# Rebuilding a minibinder for a TetR/AcrR family regulator, one replacement at a time

The target is a TetR/AcrR family transcriptional regulator from Gulosibacter, possibly a single domain of it.

Target sequence: MTKLTSESVLEVAMQRLQAYGLSGLSMRGIATELEVQPGALYWHFANKQAMVAGVCDLLVAPLATQQFGDPVAAGLAIRECLVSVPDGAEMVASSIAFGLGAEAAYTCLLDACAVAGHTEALASTALHLVLGEVQHEQQRAQAVAHGIDIGAESVRASAETLSAGLQALFGTSAAQRK

Starting binder, the first template: SLPPAEQEMMRIAEEELGAGTAEEAHEIFGFFDRELARSDDDDPKLLSLAILKRDFLSINPEKGDAFIQRYARIP

A model of the two together, with the target as the first chain:
Amino acid sequence: MTKLTSESVLEVAMQRLQAYGLSGLSMRGIATELEVQPGALYWHFANKQAMVAGVCDLLVAPLATQQFGDPVAAGLAIRECLVSVPDGAEMVASSIAFGLGAEAAYTCLLDACAVAGHTEALASTALHLVLGEVQHEQQRAQAVAHGIDIGAESVRASAETLSAGLQALFGTSAAQRK
Amino acid sequence: SLPPAEQEMMRIAEEELGAGTAEEAHEIFGFFDRELARSDDDDPKLLSLAILKRDFLSINPEKGDAFIQRYARIP
């Protein structure tokens, strides 16, 4: 049996997130899969919220090792991290708002904006645009999967919408491509 | 009259943490586990109890970790 560590807990948590979305992130469910007493998890994470923040750190970890000179590229890279699991945007938004984790998402935008000569306020705006658009995308996809009628316009590809919004925000619109 | 899992936890506590620790370990970990069984995962009360568990084990972190590894595997 694998030693119980914060890393082994987060590995199982990530697998459950990928399979079941946010509802798969229960301390009891993780404990059952690890075949451990649930109380042992609380040695590694003070509460569920701390465990979820650790998962969010893993989700956005690839961004910490990348250099973006273009904040549009940074925003789209953040999207790729968020869409890799169900509910990724909701989780990351909450963890950033509570100051608990996932700061690599903001930091990569902040750095890209500094390189490109944009303000920190614009980096913050871009982050919220990415989080809001992806959360909306993931909620609509879930609604469609459950047979909820949300209209035909509602299923438009979110990546195209986000890219256009980021380009407009940073002044790199499709007009330069015409 | 204790459940077998709680008796096992107390035995492990004496082995890993030292003679005379079984009763304190039972009070802290047994109480936490009973409260966890009645609580949502995110109940704020669990944070306070997690701090008590950490404080109890922090006197010797290596022995505390050894205890946790065995406690975690009690059936």

Every structure and every binding outcome below is computed, and none has been measured.

## Trial 1: proline in place of Ala19, alanine in place of Glu23

Applied to this binder, proline in place of Ala19 together with alanine in place of Glu23 is predicted to be beneficial for binding the target. Ala19 sits in a loop and Glu23 in helix 2, and neither touches the target before or after. The contacts don't explain the gain, nor say which replacement matters. Both carry forward.

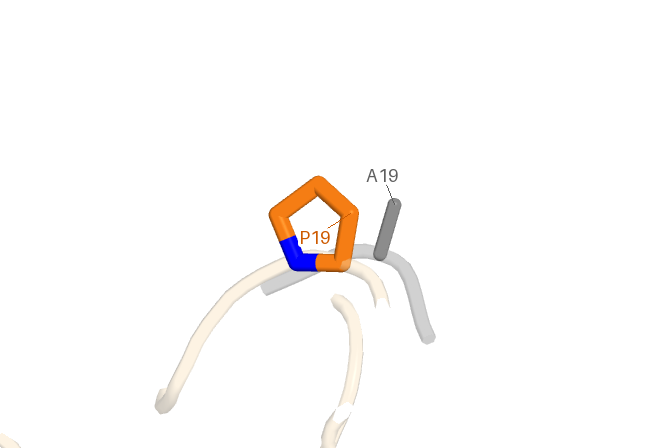
Proline in place of Ala19 on the binder, old side chain gray and new one orange, with no target residue close enough to be drawn in blue. In every panel, a dashed line is a polar contact in that particular model; the description keeps to bonds found in a majority of the models.

## Trial 2: methionine in place of Tyr71, lysine in place of Arg73

This pair, methionine for Tyr71 and lysine for Arg73 in helix 4, is predicted to weaken affinity for the target severely. In the template, Tyr71 rests on the target's Gln37 and Ala40, while Arg73 packs against Met1 and Val36 and its side chain hydrogen-bonds to the backbone of Thr2 and Leu34. The model finds no reliable placement for the variant, so its new contacts can't be read. Lost aromatic surface at 71 may contribute, but the two changes can't be separated. The template stays.

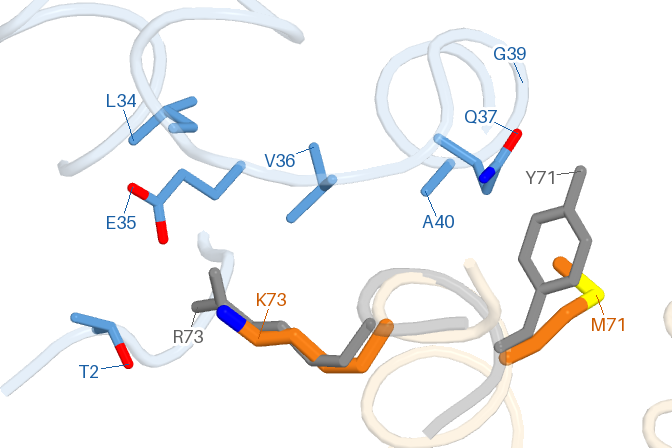
Methionine in place of Tyr71 and lysine in place of Arg73, near the target's Thr2, Leu34, Val36, Gln37 and Ala40.

## Trial 3: valine in place of Ala72

With valine in place of Ala72, this binder is predicted to grip the target much worse. Ala72, in helix 4, lies against the target's Val36, and its backbone pairs with the backbone of Gln37. The variant has no trustworthy docked position. Valine is just as non-polar but bulkier, so the likely problem is size: there seems to be little spare room here. The template is kept.

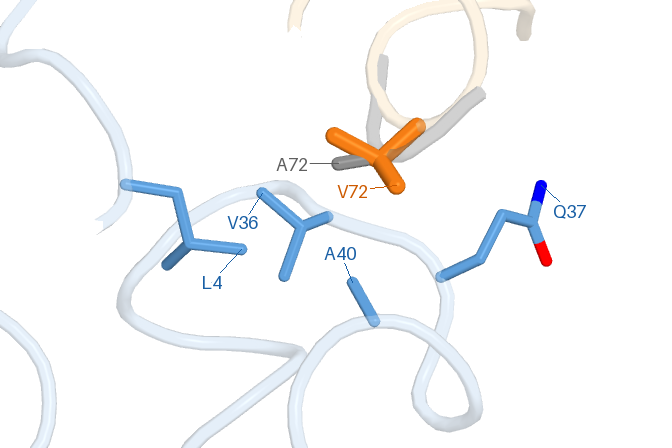
Valine in place of Ala72, near the target's Leu4, Val36, Gln37 and Ala40.

## Trial 4: tryptophan in place of Leu46, lysine in place of Ala72

The variant with tryptophan for Leu46 and lysine for Ala72 is, as modelled in complex with the target, seemingly a much weaker binder. Leu46, in helix 3, only grazes the target's Tyr42 and Ala46; Ala72 has the close contacts described above. Again the model can't dock the variant with confidence. Lysine is far larger than alanine and charged, which may hurt beside Val36, but tryptophan's share is unknown. Neither replacement is kept.

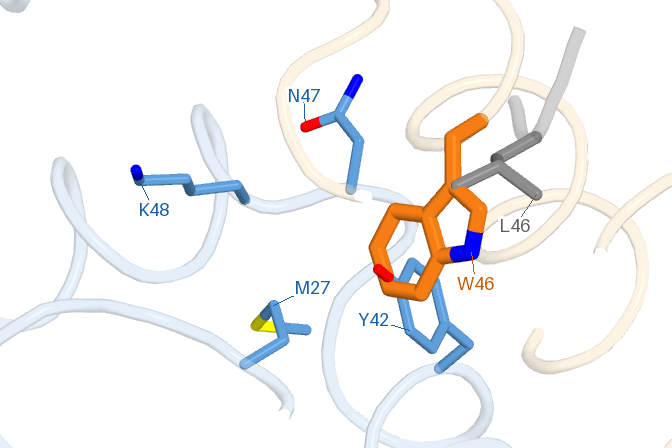
Tryptophan in place of Leu46, laid onto the earlier design's pose, near the target's Met27, Tyr42, Asn47 and Lys48.

## Trial 5: proline in place of Phe31

Binding-wise, the variant with proline in place of Phe31 is predicted to be improved. Phe31 is in helix 2 and has no lasting contact with the target; neither does the proline. The interface therefore offers no explanation, and any benefit would have to arise indirectly, within the binder itself. The replacement joins the template.

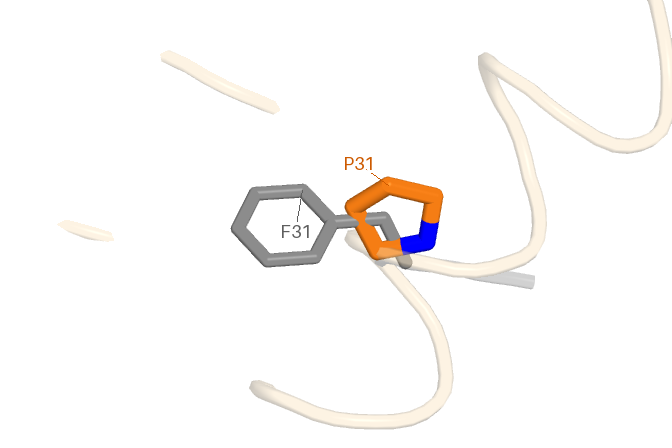
Proline in place of Phe31 on the binder, with no target residue close enough to be drawn.

## Trial 6: glutamine in place of Leu46

Consider glutamine in place of Leu46, which is predicted to worsen binding. Leucine has a light contact with the target's Tyr42, and glutamine has none. Elsewhere, the binder's Lys53 loses its side-chain hydrogen bond to the backbone of Gly39. A polar side chain is probably a poorer neighbor for Tyr42's ring than a greasy one. Leu46 stays.

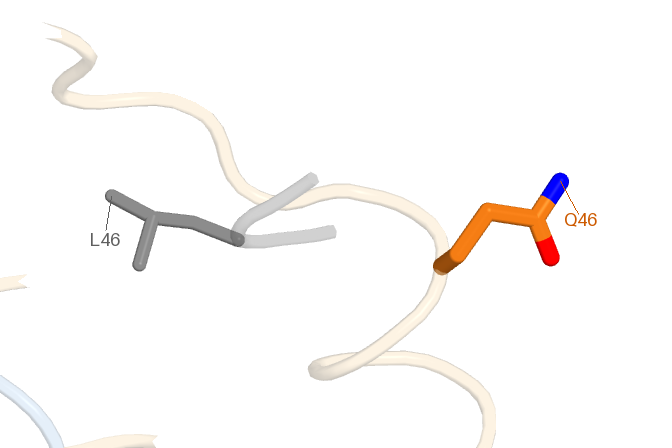
Glutamine in place of Leu46, with the old binder laid onto the new pose and no target residue close enough to be drawn.

## Trial 7: valine in place of Asp65

Applied to this binder, valine in place of Asp65 is predicted to be strongly detrimental to binding the target. Asp65, in helix 4, forms a salt bridge with the target's Lys3. The model gives no dependable pose for the variant, but valine has no charge with which to answer that lysine, and this is the likeliest reason for the loss. Asp65 remains in the template.

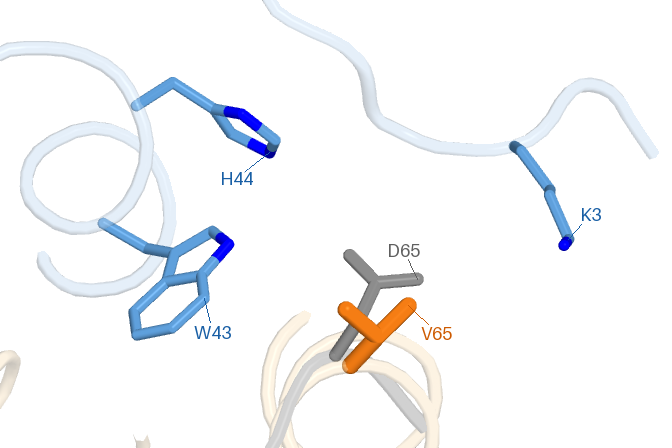
Valine in place of Asp65, near the target's Lys3, Trp43 and His44.

## Trial 8: phenylalanine in place of Ala50

Phenylalanine in place of Ala50 is predicted to weaken affinity for the target. Ala50, in helix 3, packs on the target's Tyr42. Phenylalanine reaches further, touching Tyr42, Trp43 and Ala46, and the binder's Leu46 settles more firmly on Tyr42. Against that, Asp41 loses its backbone hydrogen bond to Tyr42. The larger ring may push neighboring parts out of place, so more contact need not mean a better fit. Ala50 stays.

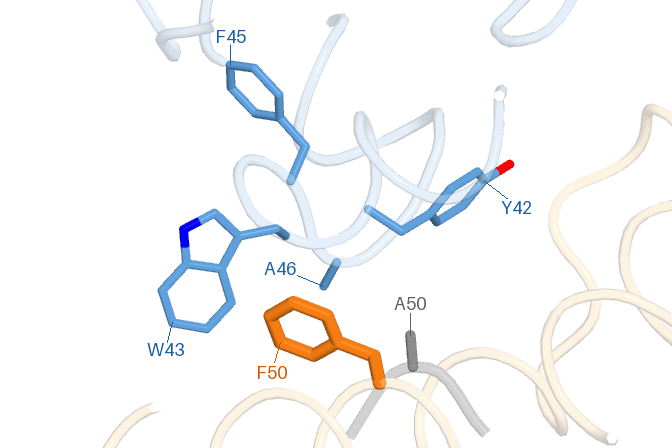
Phenylalanine in place of Ala50, near the target's Tyr42, Trp43, Phe45 and Ala46.

## Trial 9: phenylalanine in place of Asp41, tyrosine in place of Ala50

With phenylalanine in place of Asp41 and tyrosine in place of Ala50, this binder is predicted to grip the target much worse. Asp41, in a loop, packs on the target's Ser26 and Met27, its side chain hydrogen-bonds to the backbone of Met27, and its own backbone bonds to Tyr42. No confident complex emerges for the pair. Phenylalanine can't replace aspartate's polar side-chain bond, and tyrosine is again bulky at position 50; the blame can't be divided. The template is unchanged.

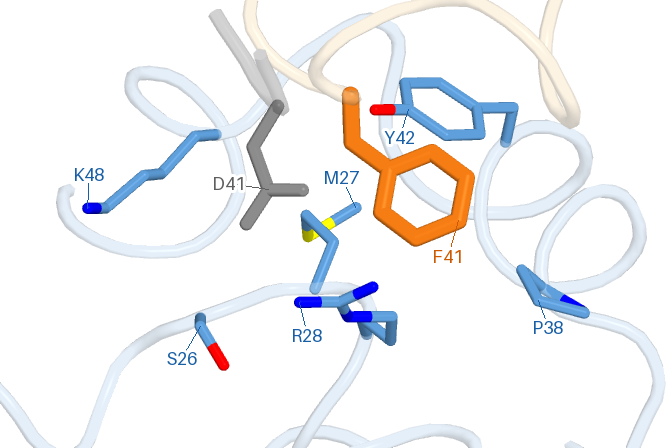
Phenylalanine in place of Asp41, near the target's Ser26, Met27, Arg28, Pro38, Tyr42 and Lys48.

## Trial 10: tyrosine in place of Leu57

The variant with tyrosine in place of Leu57, modelled in complex with the target, is seemingly a weaker binder. Leu57 packs on the target's Trp43 from helix 3, and tyrosine does the same. The contact list thus doesn't account for the drop; tyrosine's extra size and polar hydroxyl are possible causes. Leu57 is retained.

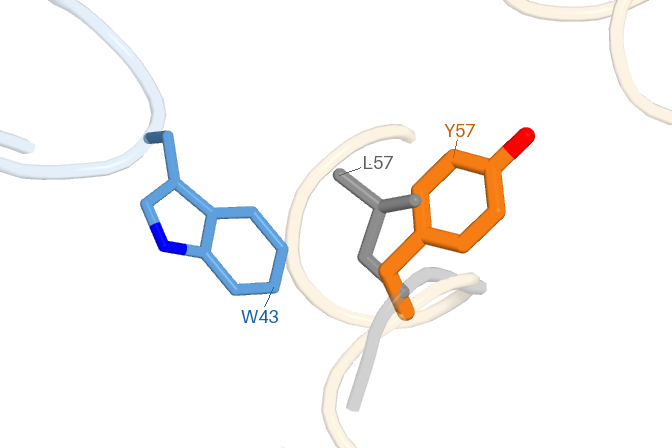
Tyrosine in place of Leu57, near the target's Trp43.

## Trial 11: alanine in place of Ser39

Binding-wise, the variant with alanine in place of Ser39 is predicted to be impaired. Ser39 sits in a loop, where its backbone hydrogen-bonds to the target's Arg28. Alanine keeps that bond, as a backbone contact can survive a change of side chain. What is lost is serine's hydroxyl, yet it has no listed contact with the target, so the result is unexplained. Ser39 stays.

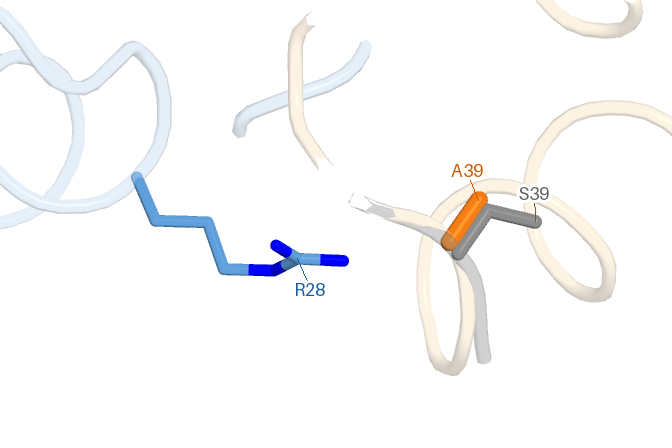
Alanine in place of Ser39, near the target's Arg28.

## Trial 12: methionine in place of Lys53, valine in place of Ile59

Consider methionine in place of Lys53 with valine in place of Ile59, both in helix 3, a pair predicted to improve binding by a large margin. Lys53 hydrogen-bonds to the backbone of the target's Gly39; methionine gives that up and packs on Tyr42 instead. Ile59 touches nothing on the target, and nor does valine. Nearby, the binder's Leu36 now packs on Gly39, and Arg54 gains a side-chain hydrogen bond to the backbone of Tyr42. A non-polar side chain probably suits Tyr42's ring better than a charged one, though the pair was not tested apart. Both enter the template.

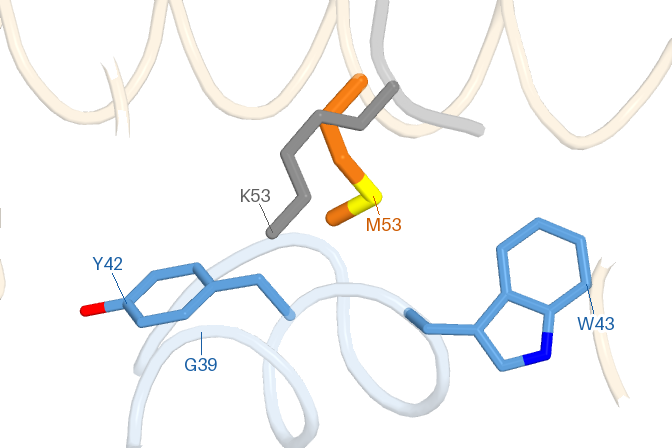
Methionine in place of Lys53, near the target's Gly39, Tyr42 and Trp43.

## Trial 13: leucine in place of Ile68, histidine in place of Tyr71

Applied to this binder, leucine in place of Ile68 together with histidine in place of Tyr71 is predicted to be highly detrimental to binding the target. In helix 4, Ile68 packs on the target's Ala40 and Trp43, and Tyr71 on Gln37, Gly39 and Ala40. The variant can't be docked reliably. Histidine is smaller and more polar than tyrosine, which may cost contact, but leucine's effect remains unseparated. Neither is kept.

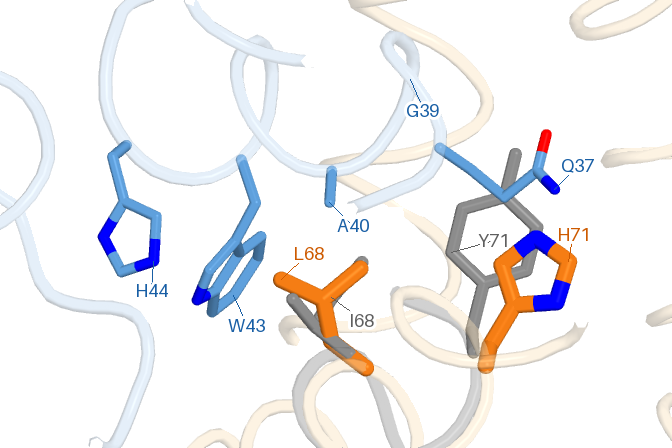
Leucine in place of Ile68 and histidine in place of Tyr71, near the target's Gln37, Gly39, Ala40, Trp43 and His44.

## Trial 14: glutamate in place of Tyr71, valine in place of Ala72

This pair, glutamate for Tyr71 and valine for Ala72, is predicted to weaken affinity for the target drastically. The template sets tyrosine's ring on Gln37, Gly39 and Ala40 and fits the small alanine against Val36. With both changed, no believable pose appears. Valine at 72 was already much worse alone, so glutamate's own effect is hidden, though a charge is a doubtful substitute for an aromatic ring here. The template stands.

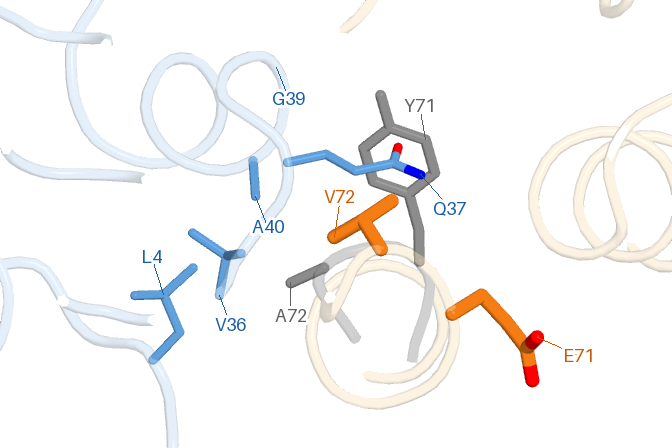
Glutamate in place of Tyr71 and valine in place of Ala72, near the target's Leu4, Val36, Gln37, Gly39 and Ala40.

## Trial 15: serine in place of Asp65, aspartate in place of Ala72

With serine in place of Asp65 and aspartate in place of Ala72, this binder is predicted to grip the target far worse. Asp65 now hydrogen-bonds to the target's Trp43 as well as pairing with Lys3. The model doesn't settle on a pose for the variant. Serine lacks the charge to pair with Lys3, while aspartate puts a larger, charged group beside Val36. Either could do harm, and the trial can't apportion it. Both are dropped.

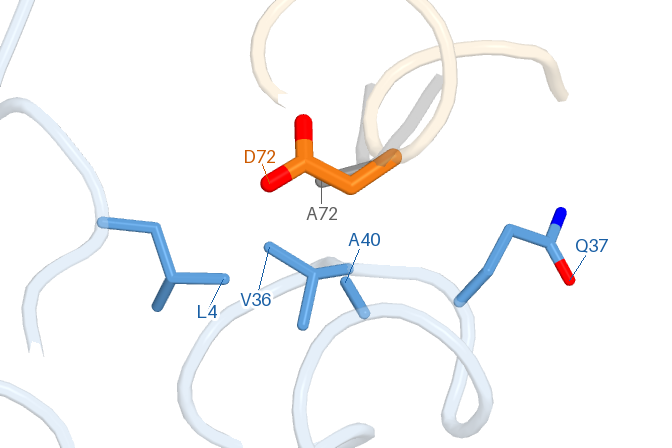
Aspartate in place of Ala72, near the target's Leu4, Val36, Gln37 and Ala40.

## Trial 16: proline in place of Leu57

The variant with proline in place of Leu57, as modelled with the target, is seemingly a much weaker binder. Proline still touches Trp43, but the surroundings shift: Arg54 loses its hydrogen bond to Trp43's backbone, Asp65 loses its bond to Trp43, and Leu36 leaves Gly39, while Met53 gains contact with Gly39. Proline is smaller than leucine and stiffens the chain, which may disturb helix 3. Leu57 stays.

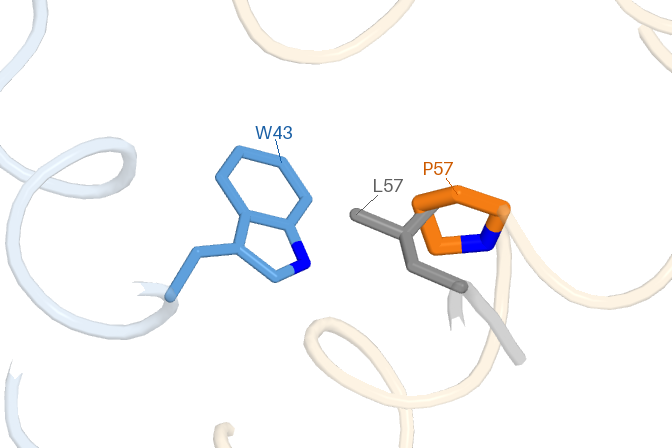
Proline in place of Leu57, near the target's Trp43.

## Trial 17: arginine in place of Leu47, glutamate in place of Asp65

Binding-wise, the variant with arginine in place of Leu47 and glutamate in place of Asp65 is predicted to be essentially unchanged. Leu47, in helix 3, packs on the target's Asn47; arginine does too, and adds a hydrogen bond to Gln49. Glutamate keeps the bond to Trp43 but not the salt bridge with Lys3. Leu46 gains contact with Tyr42 as Leu36 loses Gly39. Gains and losses may roughly cancel. With no clear advantage, neither is carried forward.

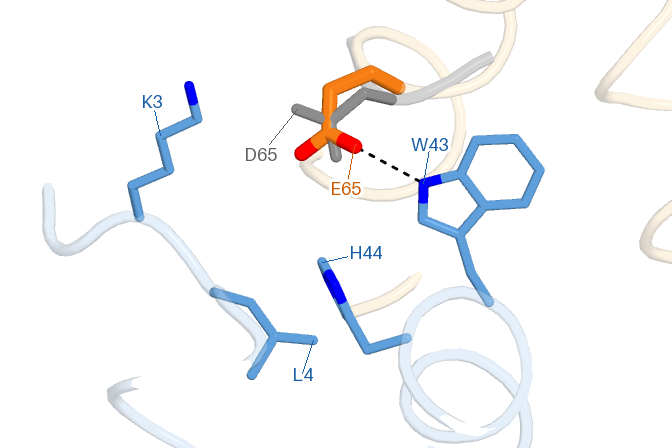
Glutamate in place of Asp65, near the target's Lys3, Leu4, Trp43 and His44.

## Trial 18: arginine in place of Glu35

Consider arginine in place of Glu35, which is predicted to leave binding about as it was. Glu35, in helix 2, has only a faint contact with the target's Arg28, and arginine has none, plausibly because like charges repel. Leu47 gains contact with Ala46 while Leu36 loses Gly39. So little rested on Glu35 that a small effect is unsurprising. The template keeps its glutamate.

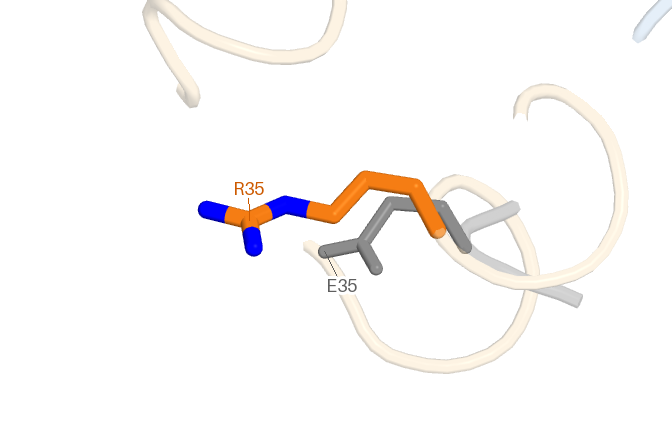
Arginine in place of Glu35 on the binder, with no target residue close enough to be drawn.

## The final design

The overall best is the template from trial 12. It carries proline at 19, alanine at 23, proline at 31, methionine at 53 and valine at 59, and is predicted to bind far better than the starting design.

Final sequence: SLPPAEQEMMRIAEEELGPGTAAEAHEIFGPFDRELARSDDDDPKLLSLAILMRDFLSVNPEKGDAFIQRYARIP

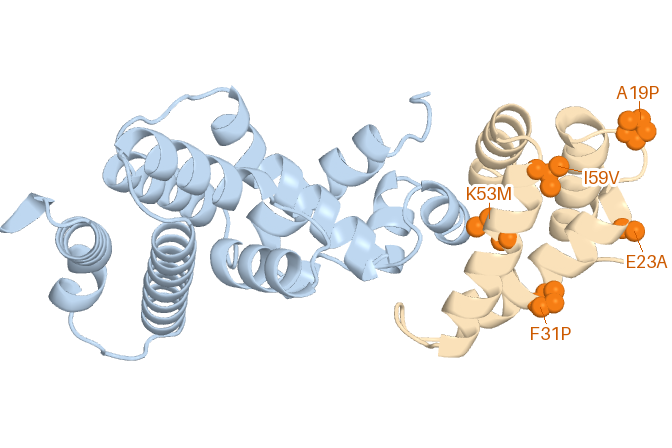
The whole final complex, target pale blue and binder pale orange, with the side chains that differ from the start shown as orange spheres.

## What this target wants from a binder

The predictions favor a non-polar helix 3 against the target's Tyr42 and Trp43. Leucine is preferred at 57 over both tyrosine and proline, and at 46 over glutamine. Position 50 favors small alanine: phenylalanine touches more of the target yet fares worse, and tyrosine fails in company with a change at 41. Methionine at 53 looks well suited to Tyr42, with the reservation that it arrived alongside valine at 59.

Helix 4 appears least forgiving. Position 72 wants alanine: valine alone is much worse, and every pair that enlarges this residue also fails badly. Position 65 wants a negative charge near Lys3 and Trp43. Valine there is much worse, while glutamate, tested with arginine at 47, holds its ground. Tyr71, Arg73 and Ile68 all make substantial contacts and are best kept, but each was changed only in pairs, so their individual importance is unproven.

In the loop, Asp41 meets Met27, Arg28 and Tyr42 with both side chain and backbone, and keeping it is the cautious choice. Ser39 is also favored over alanine, for reasons the contacts don't show.

More freedom is expected at 35, and perhaps at 47. The helpful changes at 19, 23 and 31 lie away from the target, a reminder that residues outside the interface can matter to a prediction too. Above all, avoid bulk at 50 and 72, loss of charge at 65, and polar or rigid replacements for the leucines facing Tyr42 and Trp43.